Engineer: The target is PssE from Altererythrobacter: MILVTVGTQLPFDRLVQAMDAIQPGLGIEVIAQNWTGSYQPQNIAVQERFGPAEFEQLARHAALIVAHAGIGSVLTARRLGKPIVLMPRTAGFGEHRSDHQLATARKLVGKPGVFIAMDEAELPGAIAKGLAAGDISTAENRGARQLVDAVAEFIHEGGTR

The starting design is a 63-residue minibinder: DKDELFDLGIELAEYTVQNYPGLFEEAKAMIESLLELEDRGAPESSFEKIIRKFARIVKKAEQ

In silico complex, binder last:
């Protein structure tokens, strides 16, 4: 299944509507958390929000997460080792006061398992890449040791740096 | 450089949310602060301060 989330601050009907249109060609169950969005989908399931435990279970079972370009959604996917497709909100569509999500998306380009669709036309291609990538290998033993060493070095270098 | 510090911040945030779920909001806030610093063209030392502050929080949680 594919889990879609728009976060809990603003609706994102453009994303939900696009996923509804795409779903028949995918043949994969799509469940969307749409917050206060008003779009009524024909092909996908929607719910305003999920409780924390239910969201966790949906995300763990997802083959792919598709989300607004919010840091919380990225961190959730990275924590669970899931591929994620980000579609940023834009000020040009009145979806945000500024293009902050666009800046977030640009910073995350190139991270393993993070794919960007700049608009709904790019979603099918980004979804195909995300599904093909599968769950992200974390290289947890090597990566965890490197991170612990970097944190230890950073803490011990002192406050003037 | 600033890009390396941003990458370190991301890696630290990912480590934290995987190992200390109760610090999820702190990890998120740290990354949002780094993005704001980048938008302002803040000096490298400002990035270091934000990451160091967060690293101390994580270190306490490991104890």
């Amino acid at each position: 299944m594919i889990l879609v989330t728009v976060g809990t601050q603003l609706p994102f009907d453009r994303l939900v509507q696009a996923m509804d249109a795409i779903q028949p060609g995918l043949g994969i169950e799509v469940i969307a958390q749409n917050w206060t969005g008003s779009y009524q989908p024909q092909n996908i399931a929607v719910q305003e929000r999920f409780g924390p435990a239910e969201f966790e279970q949906l995300a763990r079972h997802a083959a792919l997460i598709v989300a607004h370009a919010g840091i919380g959604s990225v961190l959730t996917a990275r924590r669970l080792g899931k591929p994620i497709v980000l579609m940023p909100r834009t000020a040009g569509f009145g979806e945000h006061r500024s293009d902050h999500q666009l800046a977030t998306a640009r910073k995350l380009v190139g991270k393993p398992g993070v794919f960007i669709a700049m608009d709904e036309a790019e979603l099918p291609g980004a979804i195909a890449k995300g599904l093909a990538a599968g769950d992200i290998s974390t290289a947890e033993n090597r990566g965890a040791r490197q991170l612990v060493d970097a944190v230890a070095e950073f803490i011990h270098e002192g406050g003037t740096r | 450089d600033k890009d390396e510090l941003f990458d370190l911040g991301i890696e630290l945030a990912e480590y934290t949310v995987q190992n200390y779920p109760g610090l999820f909001e702190e990890a998120k806030a740290m990354i949002e602060s780094l993005l704001e610093l980048e938008d302002r063209g803040a000096p490298e030392s400002s990035f270091e301060k934000i990451i160091r502050k967060f690293a101390r929080i994580v270190k306490k949680a490991e104890q």

How does it sit?

Analyst: All structures and outcomes here are computed predictions, unchecked by experiment. Residues I mention above position 63 belong to the target, the rest to the binder. Helix 1 runs past target Arg78, Lys107 and Leu147, helix 2 covers Ile71, Gly72 and Leu75, and helix 3 reaches Ile155. This design is our reference until a candidate beats it.

Engineer: Asp3 and Glu14 form salt bridges with target Lys107 and Arg78, and Lys28 touches Gly72. Tighter or looser with asparagine in place of both Asp3 and Lys28, and proline in place of Glu14?

Analyst: Far looser, by prediction, with no reliable placement. Proline probably disrupts helix 1, though the edits aren't separated.

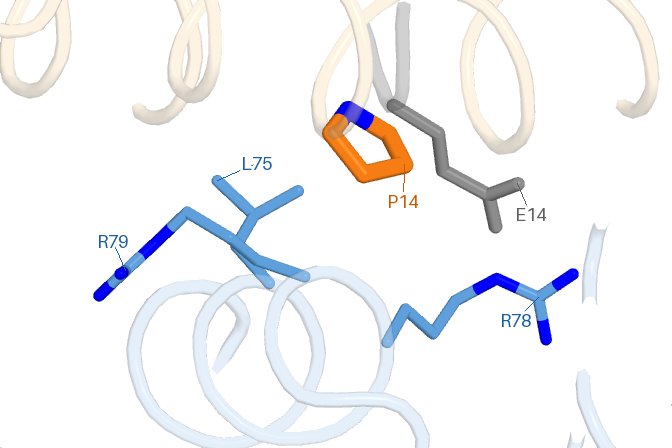
Proline in place of Glu14 near target Leu75, Arg78 and Arg79, with the old side chain gray, the new orange and target residues blue. Here and below, any dashes link polar atoms that lie close in one sampled model; some don't hold up in repeat predictions, and the text doesn't count them.

Engineer: Leu12 has no stable contact, and Arg52 touches target Gly158. Does glutamate in place of Leu12, with asparagine in place of Arg52, improve binding?

Analyst: No, predicted binding is worse, and the binder shifts. Asn52 grazes His156. Glu12 pairs with Arg145 but sits near Asp149, where repulsion may offset that gain.

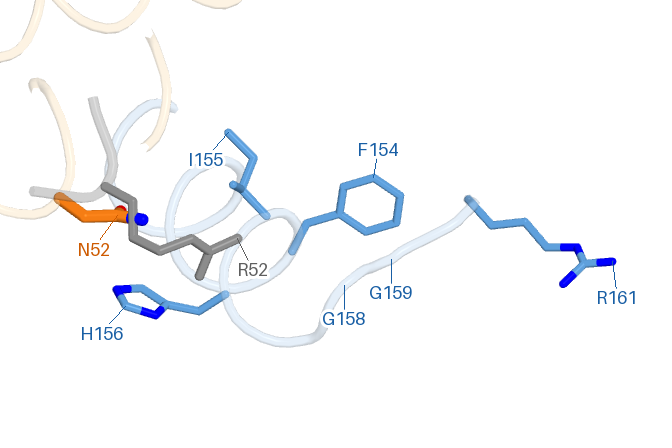
Asparagine in place of Arg52, near target His156 and Gly158.

Engineer: Ala27 grazes target Leu75, and Ile51 lacks a lasting contact. Is leucine in place of each an improvement?

Analyst: No, a large predicted step backward, leaving no dependable binding arrangement. Leu27 may crowd a tight space, but either edit could be responsible.

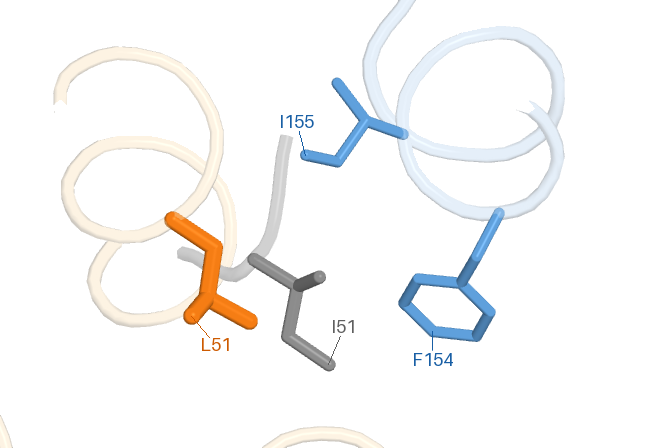
Leucine in place of Ile51, near target Phe154 and Ile155.

Engineer: What would you expect from tryptophan in place of Leu12, that unengaged helix 1 residue?

Analyst: Expect weaker binding, likely. Trp12 reaches target Leu147 and Val151, so the contacts don't explain the loss. Its bulk might disturb the binder's own packing.

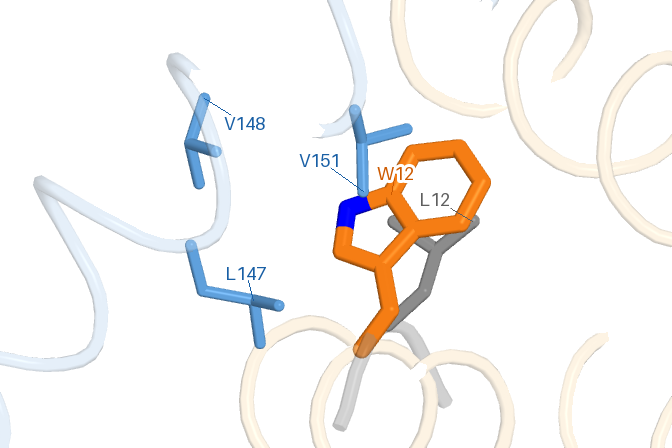
Tryptophan in place of Leu12, near target Leu147, Val148 and Val151.

Engineer: Leu35 rests against target Ile71. How's binding affected by methionine in place of Leu35 and phenylalanine in place of the unengaged Ile51?

Analyst: Negatively, as modelled. Met35 keeps Ile71 and adds His100, while Phe51 meets Val151. These side chains may reach further yet fit less comfortably.

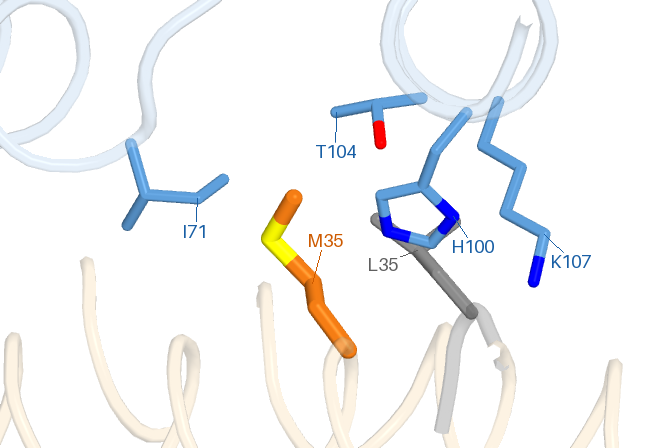
Methionine in place of Leu35, near target Ile71 and His100.

Engineer: Lys59, on helix 3, has no regular target partner. Is the candidate with arginine in place of Lys59 a better binder?

Analyst: No, it's predicted to be on par with the reference. Arg59 keeps the charge and only brushes Val148, probably too little to matter.

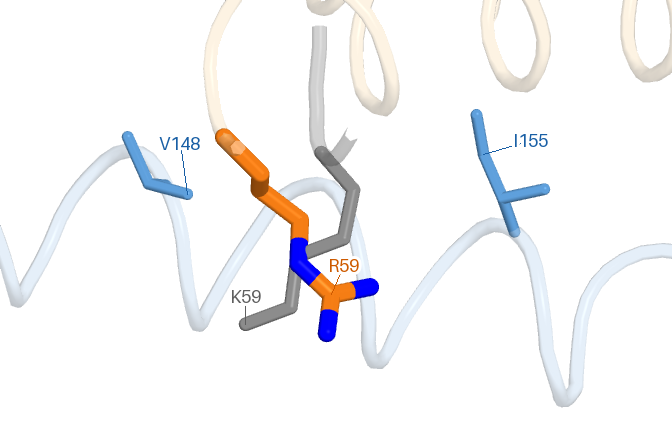
Arginine in place of Lys59, near target Val148 and Ile155.

Engineer: Glu48 skims target Phe154, and Ala55 meets Ile155. Tighter or looser with tryptophan in place of Glu48 and valine in place of Ala55?

Analyst: Neither, really, in the prediction. Trp48 finds no lasting partner, and Val55 adds Val151 and Ala152 without evident net benefit.

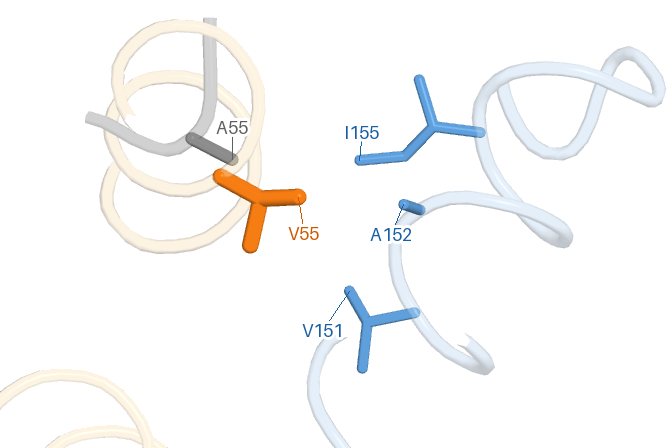
Valine in place of Ala55, near target Val151, Ala152 and Ile155.

Engineer: Glu4 makes no consistent contact, while Glu38 pairs with target Lys107. Does arginine in place of Glu4, with aspartate in place of Glu38, help?

Analyst: Yes, predicted binding goes up, and this becomes the reference. Arg4 stays unengaged. Asp38 keeps the salt bridge and also lies against Lys107, while Glu32 gains Ile71 and Leu35 gains Thr104. The shorter acid may seat helix 2 closer, though Arg4 could contribute.

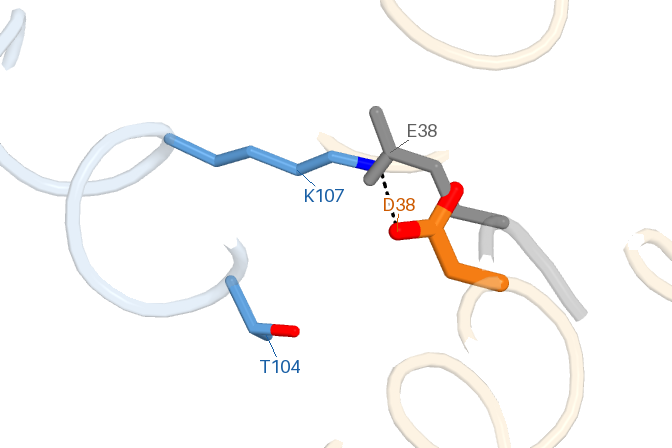
Aspartate in place of Glu38, near target Thr104 and Lys107.

Engineer: Ile51 now brushes target Val151. Is tryptophan in place of Ile51 an improvement?

Analyst: No, a predicted step backward. Trp51 meets Val151 more fully, as phenylalanine does, but a large ring may fit poorly among the binder's helices.

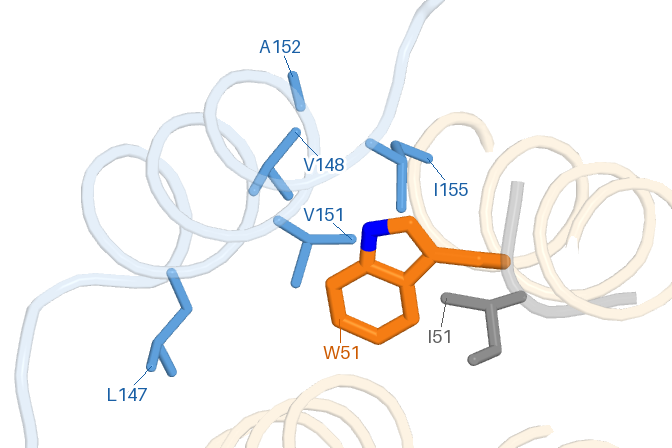
Tryptophan in place of Ile51, near target Val151 and Ile155.

Engineer: Asp39, on helix 2, just reaches target His100. What would you expect from glutamate in place of Asp39?

Analyst: Expect stronger binding, probably, so the edit joins the reference. Glu39 hydrogen-bonds to His100 and touches Ala103. Its extra methylene plausibly brings the same charge within bonding range.

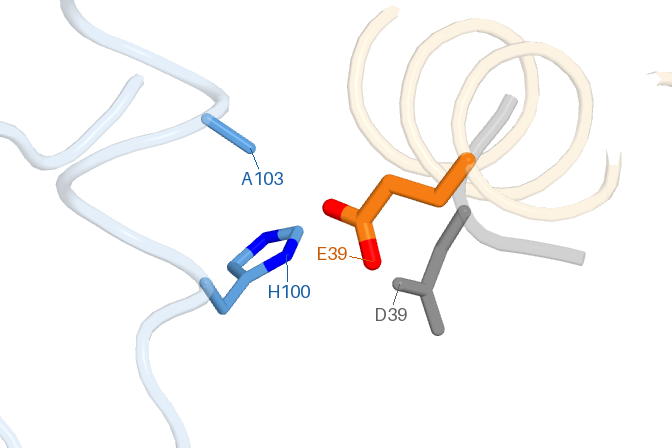
Glutamate in place of Asp39, near target His100 and Ala103.

Engineer: Leu5 now lies against target Phe154, and Arg56 grazes Ile155. How's binding affected by lysine in place of each?

Analyst: Negatively, the prediction says. Lys5 hardly reaches Phe154, and Lys56 has no stable contact. A charged side chain probably covers that aromatic ring less well than leucine, though neither edit appears alone.

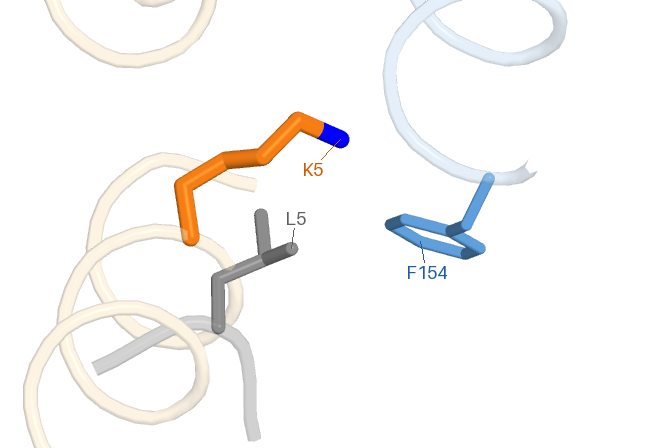
Lysine in place of Leu5, near target Phe154.

Engineer: Asp7 pairs with target Lys111, Glu11 touches Leu147, and Phe24 covers Gly72 and Leu75. Is the binder better with valine in place of Asp7, arginine in place of Glu11 and leucine in place of Phe24?

Analyst: No, it's predicted to be far poorer, and its position becomes uncertain. Removing both a salt bridge and an aromatic contact may be too costly.

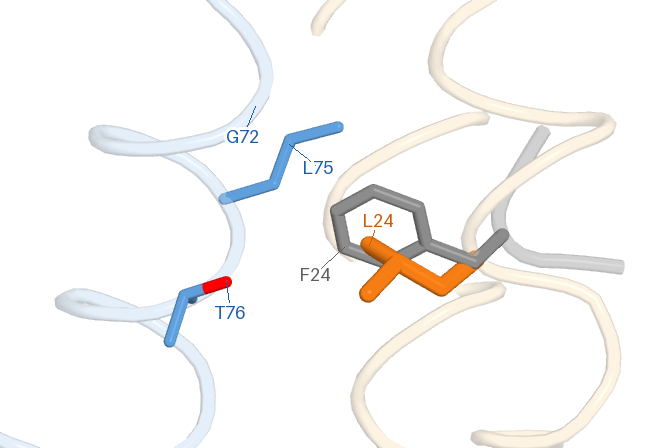
Leucine in place of Phe24, near target Gly72, Leu75 and Thr76.

Engineer: Phe6 touches target Lys107, Tyr15 covers Ala144 and Val148, and Ala27 skims Leu75. Tighter or looser with asparagine in place of Phe6, aspartate in place of Tyr15 and isoleucine in place of Ala27?

Analyst: Much looser, as computed, with no trustworthy placement. Small polar groups probably cannot replace two rings' packing, and enlarging Ala27 is again a suspect.

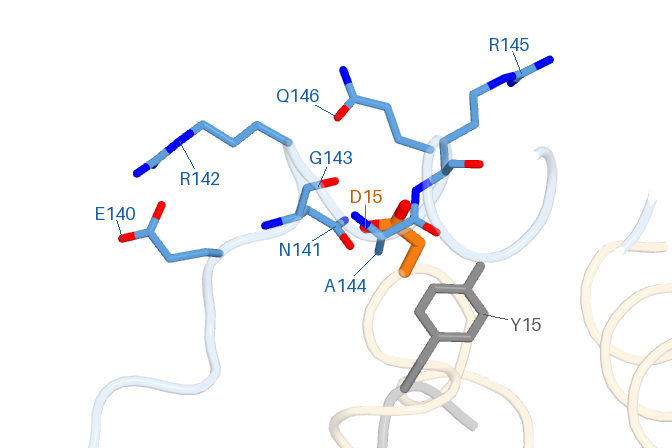
Aspartate in place of Tyr15, overlaid on the earlier design's pose, near target Ala144 and Arg145.

Engineer: Ile10 grazes target Leu108, Lys28 touches Ile71 and Gly72, and Ile50 has no lasting contact. Does binding improve with phenylalanine in place of Ile10, glutamate in place of Lys28 and valine in place of Ile50?

Analyst: Yes, predicted binding rises greatly, and all three enter the reference. Phe10 nestles among Val74, Arg78, Leu108 and Lys111. Glu28 adds a hydrogen bond to Gly72's backbone, Glu32 gains one to His100, and Val50 stays unengaged. The ring plausibly fills a hollow lined by hydrophobic groups and the basic residues' carbon chains, but no edit can take sole credit.

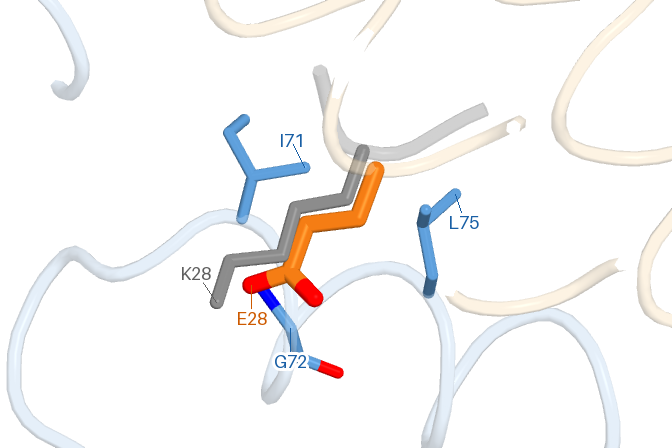
Glutamate in place of Lys28, near target Ile71, Gly72 and Leu75.

Engineer: Glu11 touches target Leu147, and Val17 meets Leu75 and Arg79. Is isoleucine in place of Glu11, with methionine in place of Val17, an improvement?

Analyst: No, a step backward in the prediction. Both keep their partners, but Phe24 loses its packing against Thr76, and Glu28 against Gly72. The longer methionine may nudge helix 2 away.

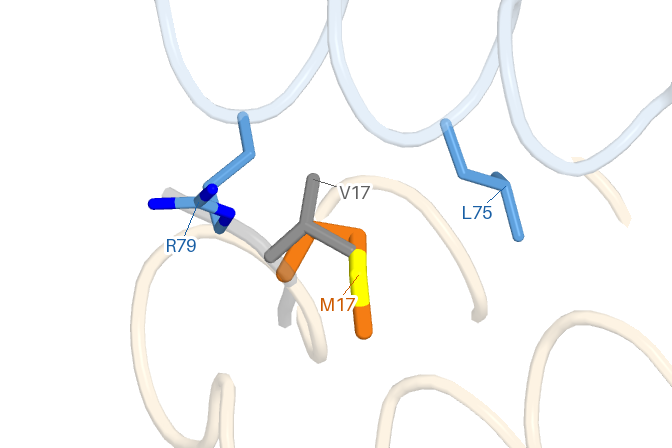
Methionine in place of Val17, near target Leu75 and Arg79.

Engineer: What would you expect from alanine in place of Glu11, beside target Leu147, and serine in place of Glu14, which pairs with Arg78?

Analyst: Expect roughly unchanged binding. Ala11 only skims Leu147, and Ser14 touches Arg78 without a salt bridge. Neither glutamate seems essential.

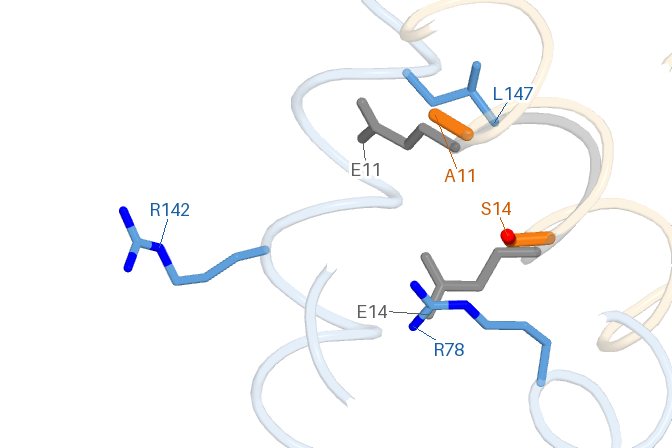
Serine in place of Glu14 and alanine in place of Glu11, near target Arg78, Arg142 and Leu147.

Engineer: How's binding affected by just serine in place of Glu14, target Arg78's partner?

Analyst: It isn't, really, by prediction. Ser14 still rests against Arg78. The bridge seems dispensable, which suggests the proline candidate suffers from helix distortion or its other edits.

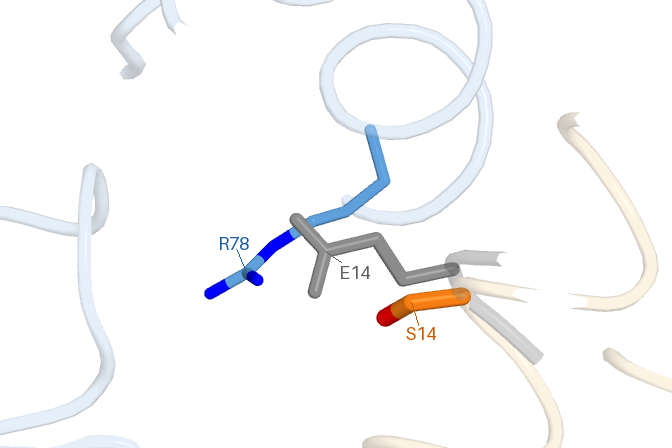
Serine in place of Glu14, near target Arg78.

Engineer: Lys59 still lacks a target partner. Does arginine in place of Lys59 make this reference a better binder?

Analyst: No, they're predicted to be on par. Arg59 merely brushes Ala152, so this position looks peripheral.

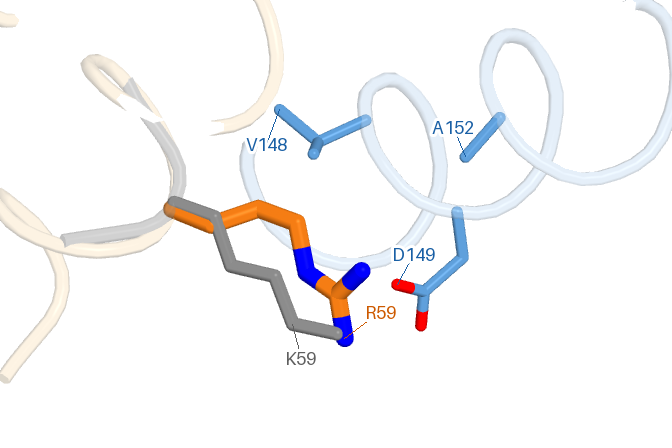
Arginine in place of Lys59, near target Val148, Asp149 and Ala152.

Engineer: Which design comes out best?

Analyst: The one carrying Arg4, Phe10, Glu28, Asp38, Glu39 and Val50, predicted to bind far better than the start, with a confidently modelled interface: DKDRLFDLGFELAEYTVQNYPGLFEEAEAMIESLLELDERGAPESSFEKVIRKFARIVKKAEQ

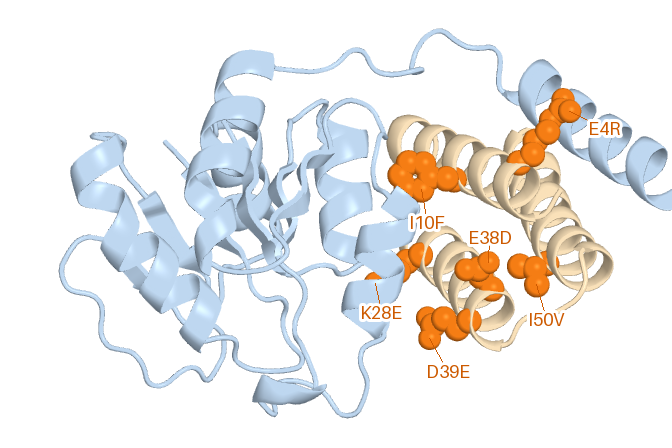
The final complex, with the target pale blue, the binder pale orange and side chains that differ from the start as orange spheres.

Engineer: What does this target want from a binder?

Analyst: The predictions favor an interface carried mainly by helices 1 and 2. Hydrophobic side chains supply the packing: Phe10 between target Val74 and Leu108, Phe6 against Lys107, Phe24 over Leu75, Leu35 on Ile71 and Leu5 on Phe154. Around them go acids of suitable reach: Asp7 for Lys111, Asp38 for Lys107, Glu28 for Gly72's backbone and Glu39 for His100. Only Glu39's benefit is isolated.

They disfavor large rings at binder positions 12 and 51, even when those add contacts. Less certainly, since the edits come grouped, they disfavor proline within helix 1, bulk at position 27, and polar replacements for the hydrophobic residues that meet the target.